The target is a xylose isomerase-like TIM barrel domain-containing protein from Clostridium, and the binder is a designed miniprotein of 73 residues. Every structure here, and every verdict on binding, comes from computation, not from an experiment.

Target sequence: MVVKIIIVTSLGVTVYIENNSIIDTINYKPDDLKIIFDRNPKAELLLDIAHIDSYEHLKEIINIKYPKCLHIADKHFSAKHEHLPIGEGDLDFELIFSQHLSNLEGRIILEVIGDNAVITNSKDKILKAILSAK

Starting binder, the first template: MPAVTKRIIIERNKDGTFDLEIFDPEDADEPLEKFPSMTLEELERKLRALGLGDVVLDMMEAFPDADRYIVAA

Modelled complex:
């Protein structure tokens, strides 16, 4: 009898799918993300909050796959693609963390471009929003 | 929680070959590795060696009109 031992192919690689902004042709539409995650249930969502166009869009995405990692920046809802310092756009982060991401236990990555003061200010606002959301 | 340590971009060329580039997620200007002008078979082997094969090849089948595919790992 020949025994072939197959070593686990999942050694150390988790694949993340990031939701794109409307300027990209793939990973933007919730229906497209659903196709990917239904066929690849081991893949994880890297949710970029600055790629949403509405809170309903956010809700549709996370109902398909709850994220284990976030990219966070601000945006105006009217912008197709934008990553602003926290507080300079339209996003209500207290609402996001209280109503949509209250169960998040993953990493949060701030994607704000700026000097240390801009980055620190954005970090403080996000931390405050998380704490206020409980 | 595992950190995302790589961004992988696959682009379809007009001649039907594929470019695969691997980036540090913090450095978008220069790839850590570049694999140009691969046939589909070469791309499949590379993706499977990276542990990306099932997901990326499925994305390519589902969305064949896309000029590029982007994943993180």
């Amino acid at each position: 009898m020949v025994v072939k031992i197959i070593i686990v192919t999942s050694l150390g690689v988790t694949v993340y799918i990031e939701n794109n902004s409307i300027i990209d042709t793939i990973n933007y539409k919730p229906d497209d993300l659903k196709i990917i995650f239904d066929r690849n249930p081991k893949a994880e969502l890297l949710l970029d909050i600055a790629h949403i166009d509405s809170y309903e869009h956010l809700k549709e995405i996370i109902n398909i796959k709850y994220p284990k990692c976030l990219h966070i920046a601000d945006k105006h809802f009217s912008a197709k693609h934008e990553h602003l310092p926290i507080g300079e756009g339209d996003l209500d982060f207290e609402l996001i963390f209280s109503q949509h991401l209250s169960n998040l236990e993953g990493r949060i990555i701030l994607e704000v471009i700026g000097d240390n003061a801009v980055i620190t200010n954005s970090k403080d606002k996000i931390l405050k929003a998380i704490l206020s959301a409980k | 929680m595992p950190a995302v340590t790589k961004r992988i971009i696959i682009e379809r060329n007009k001649d039907g070959t594929f470019d695969l580039e691997i980036f540090d997620p913090e450095d978008a200007d220069e790839p850590l590795e570049k694999f140009p002008s691969m046939t589909l078979e070469e791309l499949e082997r590379k993706l499977r060696a990276l542990g990306l094969g099932d997901v990326v090849l499925d994305m390519m089948e589902a969305f064949p009109d896309a000029d590029r595919y982007i994943v993180a790992a």

The site combines a strand holding the target's Val15, Tyr16 and Glu18, a helix holding its Asp32, Ile36 and Arg39, and loop residues such as its Ile26 and Asn40. It therefore offers greasy patches beside charged and polar groups. The starting binder meets it mainly with its helix 2, strand 4 and N-terminal loop. Each variant below changes the current template, which is replaced only when a variant ranks better.

Problem: In the binder's strand 4, Tyr69 grazes the target's Ile26 and Val71 packs against its Val15. What happens with Tyr69 to Leu and Val71 to Leu together?

Solution: The variant ranks worse, and the template stays. The model no longer places either leucine reliably, so there are no new contacts to compare. Leucine keeps the greasy character but lacks tyrosine's ring, which may matter at 69; the pair cannot be separated.

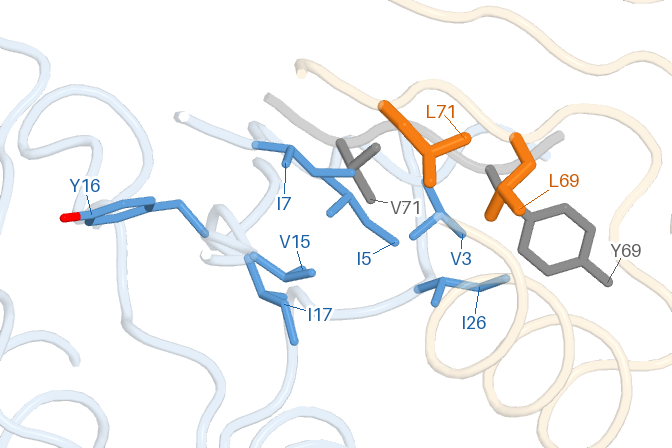
Close-up of Tyr69 to Leu and Val71 to Leu, with the old side chains gray, the new ones orange and target residues including Val15, Tyr16 and Ile26 blue. Only one of the repeated predictions is pictured each time, with dashes for its possible hydrogen bonds; the text goes by what most predictions agree on, which may be fewer bonds.

Problem: Loop residue Ala28 has no steady target contact, while Ala72, in strand 4, pairs backbone to backbone with the target's Tyr16. What do Ala28 to His and Ala72 to Tyr do?

Solution: This variant is predicted to be beneficial, and both mutations enter the template. Tyr72 keeps the backbone pairing, adds a hydrogen bond to the target's Glu18, and packs on its Glu18, Leu46 and His71. His28 only brushes Glu111. The pose shifts and Met1 leaves Gly106. The large, partly polar tyrosine probably contributes most, though the two were not tested apart.

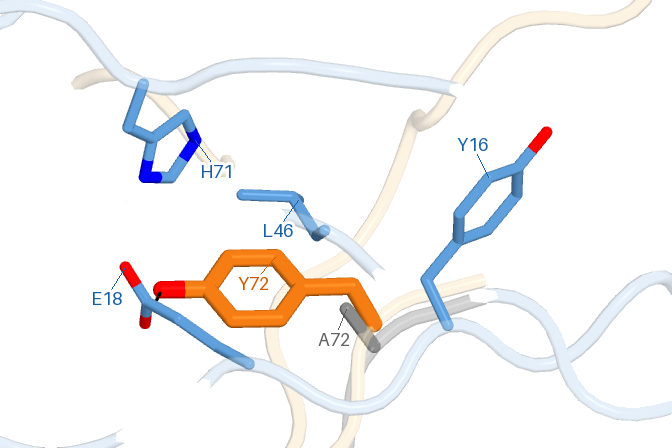
Close-up of Ala72 to Tyr, with the target's Tyr16, Glu18, Leu46 and His71.

Problem: Glu26, in a loop, packs on the target's Ile109, and Met59, in helix 2, packs on its Ile36. How does the complex respond to Glu26 to Arg with Met59 to Glu?

Solution: The pair is predicted to be neutral, so neither mutation is kept. Arg26 loses Ile109. Glu59 still packs on Ile36 and hydrogen-bonds to the target's Asn27, while Leu52 gains Val15 and Asp58 loses its salt bridge with Arg39. Gains and losses may simply offset each other.

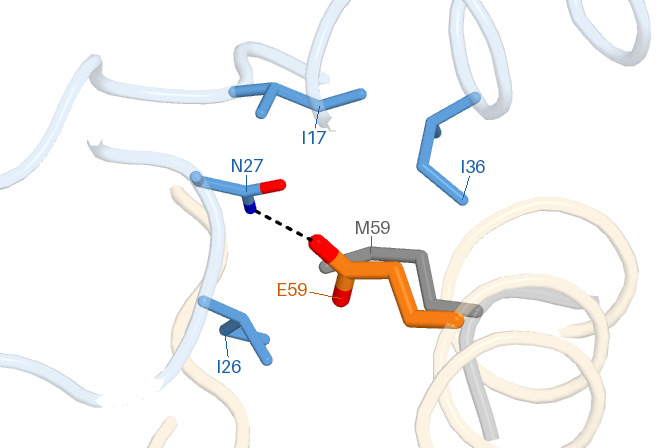
Close-up of Met59 to Glu, with the target's Ile17, Ile26, Asn27 and Ile36.

Problem: Ala3 sits in the N-terminal loop without a steady contact. Does Ala3 to Pro, on its own, change anything?

Solution: It is tolerated, with no clear predicted effect, and the template keeps Ala3. Pro3 just reaches the target's Arg107, Met1 packs on Lys68, and the backbone of Pro2 hydrogen-bonds to Tyr16. These small gains do not move the ranking.

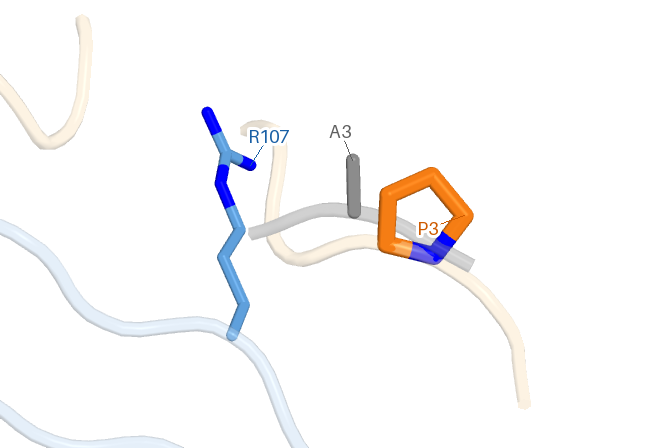
Close-up of Ala3 to Pro, with the target's Arg107.

Problem: Ala62, in helix 2, lightly touches the target's Ile35 and Arg39. What follows from the single mutation Ala62 to Val?

Solution: By the model, this variant is more likely to bind, and Val62 joins the template. It packs on Ile35, Ile36 and Arg39, and neighbouring Met59 gains Ile26. A modestly larger greasy side chain likely covers the isoleucines better; here the credit belongs to one mutation.

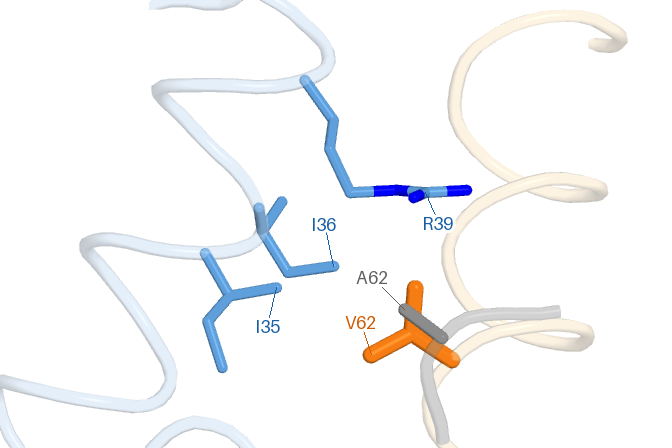
Close-up of Ala62 to Val, with the target's Ile35, Ile36 and Arg39.

Problem: Leu50, in helix 1, skims the target's Val13. Asp58, in helix 2, packs on Arg39 and Asn40, forms a salt bridge with Arg39 and hydrogen-bonds to Asn40. What do Leu50 to Ile and Asp58 to Asn do?

Solution: The variant ranks far worse and is dropped. Ile50 touches Val13 much as before. Asn58 keeps only the hydrogen bond to Asn40. Being uncharged, it cannot form a salt bridge with Arg39, which is a likely part of the loss.

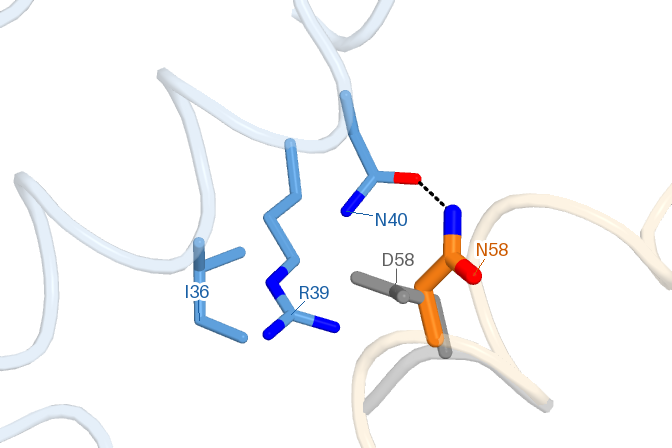
Close-up of Asp58 to Asn, with the target's Ile36, Arg39 and Asn40.

Problem: In strand 4, Tyr69 now packs on the target's Ile26, while Tyr72 pairs with Tyr16, hydrogen-bonds to Glu18 and packs on Glu18, Leu46 and His71. Can methionine replace both, as Tyr69 to Met and Tyr72 to Met?

Solution: The double mutation is predicted to destabilize the complex badly, so the tyrosines stay. The model finds no dependable placement for either methionine. Methionine has neither the ring nor the hydroxyl, a plausible reason that does not say which position matters more.

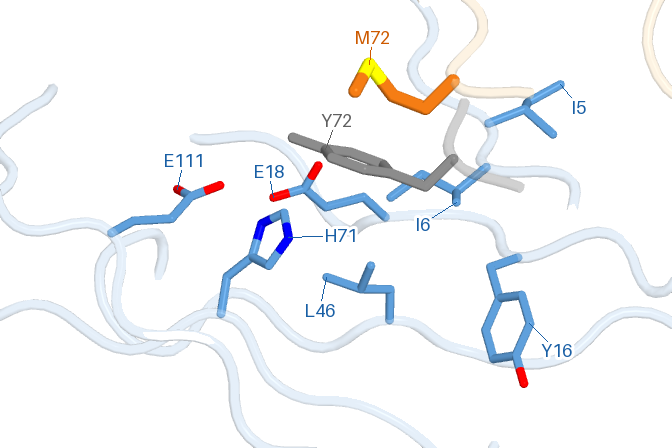
Close-up of Tyr72 to Met, with target residues including Tyr16, Glu18, Leu46 and His71.

Problem: Two helix 2 residues change: Asp54, which brushes the target's Asn40, and Met59, which packs on its Ile17, Ile26 and Ile36. What is the effect of Asp54 to Thr and Met59 to Gly?

Solution: Binding is predicted to be far less likely, and the template is unchanged. Neither new residue is placed with confidence. Glycine has no side chain to cover three isoleucines, which probably hurts, although Asp54 to Thr may share the blame.

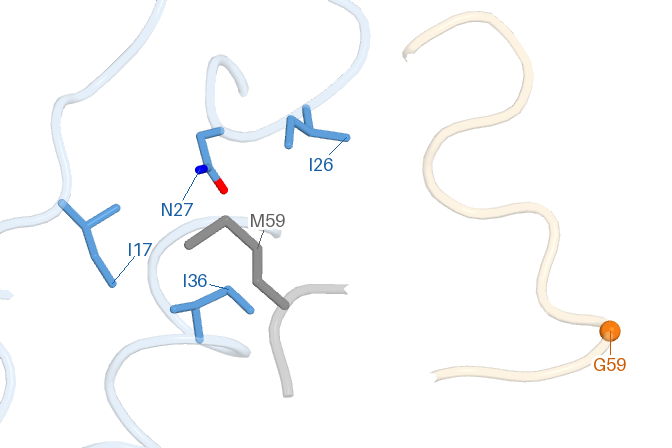
Close-up of Met59 to Gly, laid onto the earlier design's pose, with the target's Ile17, Ile26, Asn27 and Ile36.

Problem: Ala3 grazes the target's Arg107, and Asp58 holds Arg39 and Asn40. What if the mutations are Ala3 to Phe and Asp58 to Glu, which keeps the charge but lengthens the side chain?

Solution: The variant ranks worse and is set aside. Phe3 packs on Arg107, and Met1 on Gly106. Glu58 retains the salt bridge and packing but loses the hydrogen bond to Asn40, and Met59 loses Ile26. The longer acid may fit both partners less well, but Phe3 could also be at fault.

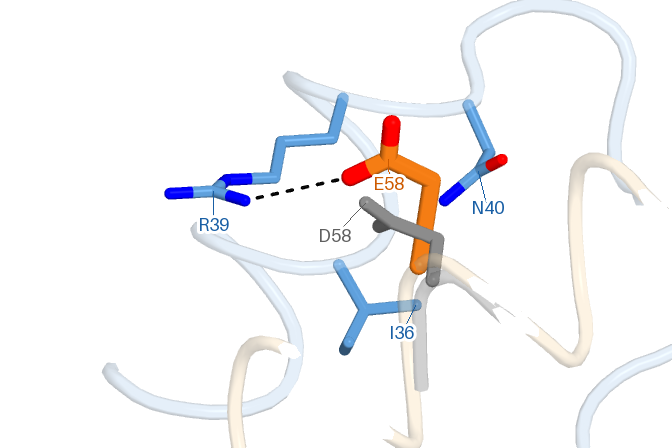
Close-up of Asp58 to Glu, with the target's Ile36, Arg39 and Asn40.

Problem: Ala3 still only skims Arg107, and Tyr69 packs on Ile26. How do Ala3 to Tyr and Tyr69 to Val fare?

Solution: Together they are predicted to be deleterious, and neither is kept. Tyr3 packs on Arg107, but Val69 has no steady contact, Asp58 stops packing on Arg39, and Met59 loses Ile26. Valine is probably too small to replace the tyrosine at 69.

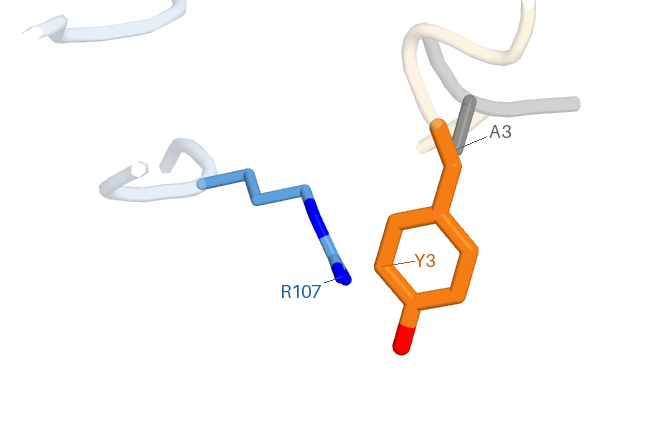
Close-up of Ala3 to Tyr, with the target's Arg107.

Problem: At the N-terminus, Met1 has no steady contact, while Val4 packs on the target's Tyr16 and Cys69 and its backbone hydrogen-bonds to Arg107. What do Met1 to Ser and Val4 to Pro bring?

Solution: They are predicted to be advantageous, and both enter the template. Pro4 keeps the packing but gives up the backbone hydrogen bond; the backbone of Pro2 now makes one to Tyr16. Ser1 brushes Glu105 and Gly106. Proline's rigidity may help steady this loop, but the contacts do not settle it.

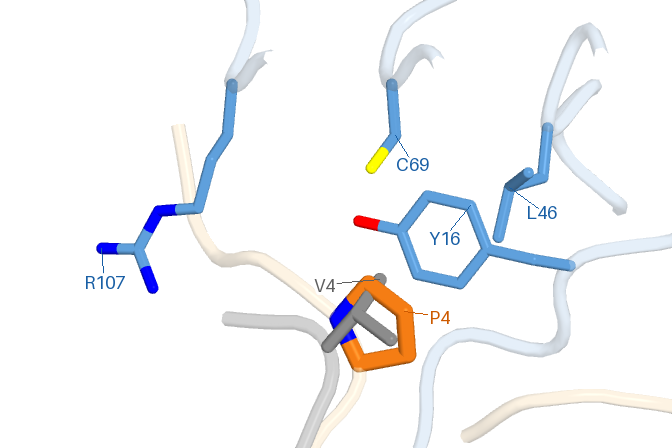
Close-up of Val4 to Pro, with the target's Tyr16, Leu46, Cys69 and Arg107.

Problem: Arg48, in helix 1, touches nothing steadily. Val55, in helix 2, packs on the target's Val15, Ile17 and Asn40. What happens with Arg48 to Asp and Val55 to Leu?

Solution: The variant is less likely to bind, by the model, and the template stands. Leu55 keeps all three contacts and Leu52 gains Val15, yet Asp58 loses its packing on Asn40, and Met59 loses Ile17 and Ile26. The bulkier leucine may disturb its neighbours, though the charge reversal at 48 is not excluded.

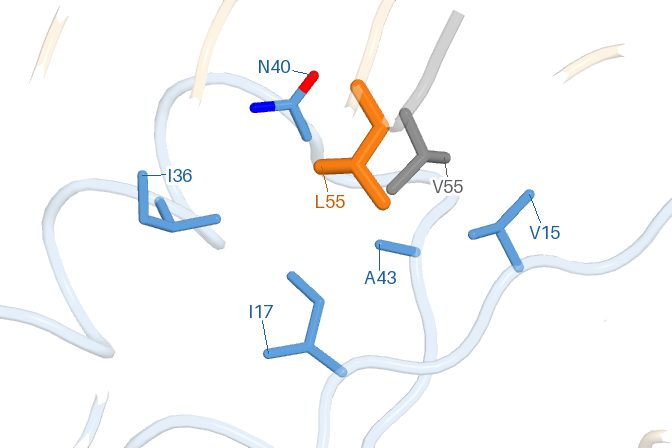
Close-up of Val55 to Leu, with the target's Val15, Ile17, Ile36, Asn40 and Ala43.

Problem: Asp58 grips Arg39 and Asn40, and loop residue Phe63 packs on the target's Ile26, Asp32 and Ile36. What do Asp58 to Glu and Phe63 to Met do together?

Solution: This variant ranks far worse and is rejected. Glu58 again keeps the salt bridge but not the hydrogen bond to Asn40. Met63 holds only Ile26, and Met59 loses that same residue. Losing phenylalanine's broad ring is a likely cost, shared in unknown measure with position 58.

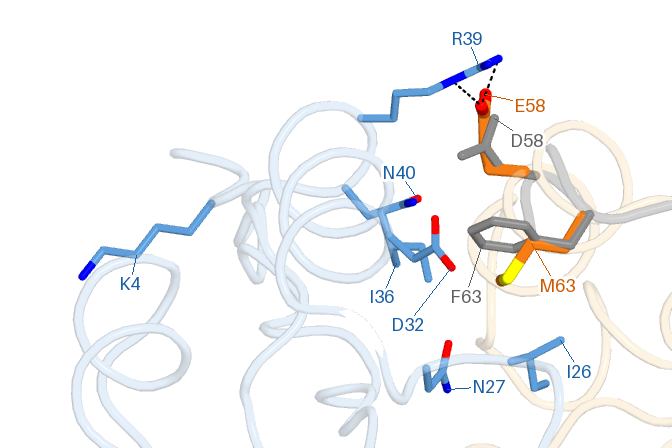
Close-up of Phe63 to Met and Asp58 to Glu, with target residues including Ile26, Asp32, Ile36, Arg39 and Asn40.

Problem: In strand 4, Val71 packs on Val15, and Tyr72 makes its backbone pairing, its hydrogen bond to Glu18 and its packing on Glu18, Leu46 and His71. What is the result of Val71 to Ile and Tyr72 to Leu?

Solution: The pair is predicted to be severely damaging, so the template is kept. Ile71 still packs on Val15, but Leu72 retains only the backbone pairing. Pro4 gains Leu46, and Arg7 gains salt bridges with Glu18 and Glu111, without rescuing the ranking. Leucine has no hydroxyl to bond with Glu18, a probable factor.

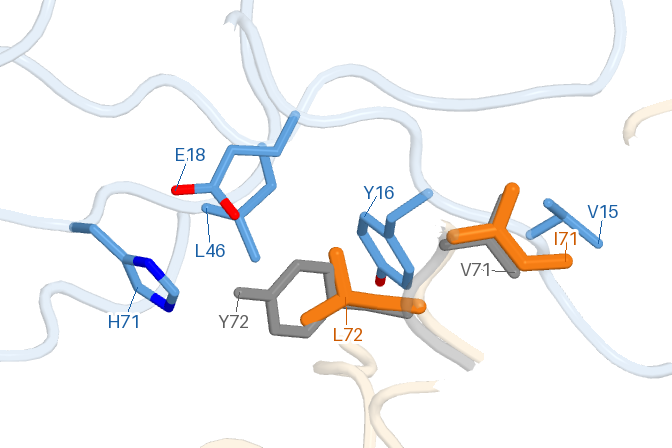
Close-up of Tyr72 to Leu and Val71 to Ile, with the target's Val15, Tyr16, Glu18, Leu46 and His71.

Problem: Val62 packs on Ile35, Ile36 and Arg39, next to Phe63 on Ile26, Asp32 and Ile36. How much do Val62 to Ala and Phe63 to Val matter?

Solution: The loss is large: the complex is predicted to be strongly destabilized, and neither mutation is adopted. Ala62 only grazes Ile35, Val63 reaches only Ile26, and Met59 loses Ile17. Two smaller side chains likely leave the greasy surface poorly covered.

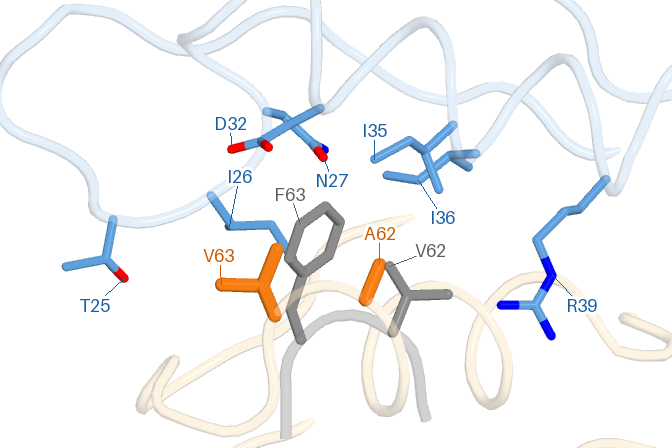
Close-up of Phe63 to Val and Val62 to Ala, with target residues including Ile26, Asp32, Ile35, Ile36 and Arg39.

Problem: Asp54 brushes Asn40, and Tyr69 packs on Ile26. What does serine do at both places, as Asp54 to Ser and Tyr69 to Ser?

Solution: The variant ranks far worse, and the template does not change. Ser54 gains a hydrogen bond to Asn40 and Phe63 gains Asn27, but Ser69 has no steady contact. Asp58 loses its salt bridge and its packing on Asn40, and Met59 loses Ile17. Small, polar serine is a poor match for Ile26, which probably counts.

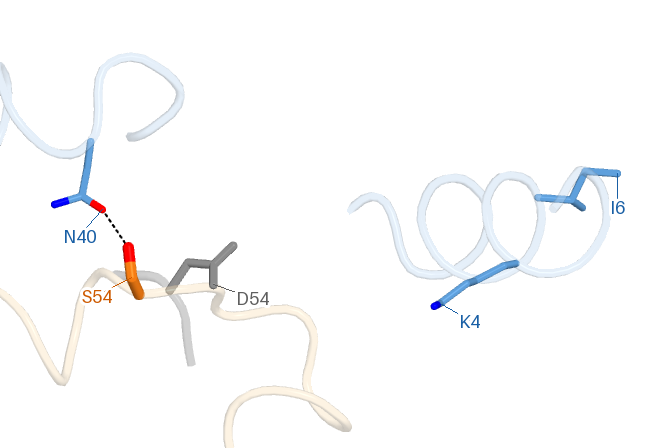
Close-up of Asp54 to Ser, with the target's Lys4, Ile6 and Asn40.

Problem: Ala3 now packs on Arg107, and loop residue Pro25 has no steady contact. What do Ala3 to Pro and Pro25 to Ile do?

Solution: The pair is predicted to stabilize the complex, and both mutations are carried forward. Pro3 keeps Arg107, Ile25 packs on the target's Ile109, and His28 hydrogen-bonds to Glu111. Greasy Ile25 meeting Ile109 is a plausible source of the gain, since Pro3 alone was neutral in an earlier template, but that is not proof.

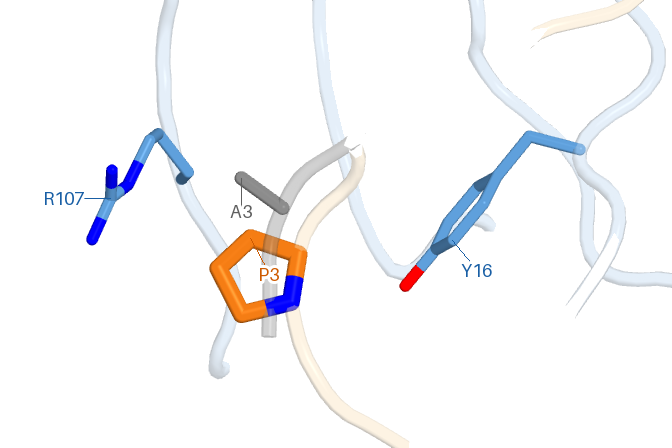
Close-up of Ala3 to Pro, with the target's Tyr16 and Arg107.

Problem: Phe63 packs on Ile26, Asp32 and Ile36, and Ala73, at the end of strand 4, skims Val13 and Thr14. What do Phe63 to His and Ala73 to Met do?

Solution: Ranking worse, the variant leaves the template as it was. The side chain of His63 hydrogen-bonds to the backbone of Asn27 but loses Ile36. Met73 packs on Val13, Leu52 gains Val15 and Val62 gains Asp32, while His28 loses Glu111, Asp58 loses its packing on Asn40, and Met59 loses Ile17. The more polar histidine probably suits the isoleucines less.

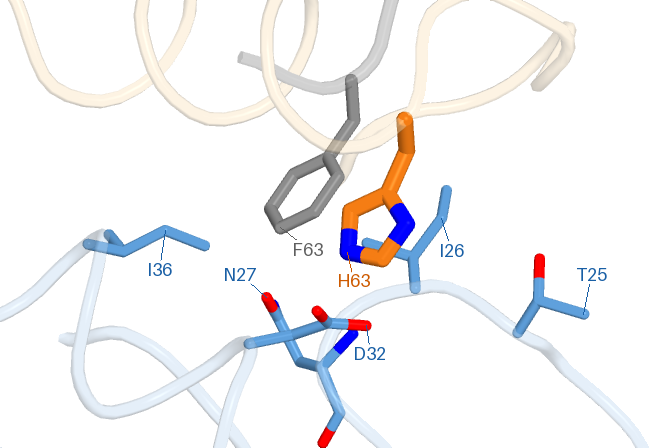
Close-up of Phe63 to His, with the target's Thr25, Ile26, Asn27, Asp32 and Ile36.

The last template is the overall best, and it ranks far better than the start. It carries Ser1, Pro3, Pro4, Ile25, His28, Val62 and Tyr72.

Final design: SPPPTKRIIIERNKDGTFDLEIFDIEDHDEPLEKFPSMTLEELERKLRALGLGDVVLDMMEVFPDADRYIVYA

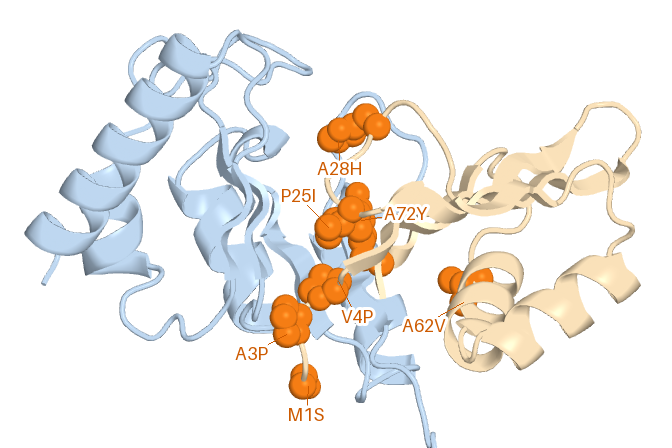
The whole final complex, with the target pale blue, the binder pale orange and the side chains that differ from the start shown as orange spheres.

What, then, does this target want from a binder? The predictions favor a greasy face on helix 2: Val55 against the target's Val15 and Ile17, Met59 against Ile17, Ile26 and Ile36, and Val62 against Ile35 and Ile36. Only the gain from Val62 is isolated. Position 59 tolerates glutamate in one pairing, whereas the variant with glycine does far worse. Beside these, position 58 seems to need a short acid for Arg39 and Asn40, since variants with asparagine or glutamate all lose ground.

Aromatic residues look best at 63, 69 and 72: Phe63 and Tyr69 cover Ile26, and Tyr72 adds a polar contact to Glu18. Every replacement tried there ranks worse, though always alongside another mutation. Val71 suits Val15, and its larger replacements appear only in losing pairs. In the loops, the predictions favor prolines at 3 and 4 and a greasy residue at 25 near Ile109, while large aromatics at 3 appear only in variants that rank worse. The changes to avoid are those that shrink the greasy contacts, remove the charge at 58, or trade the strand 4 tyrosines for side chains without a ring.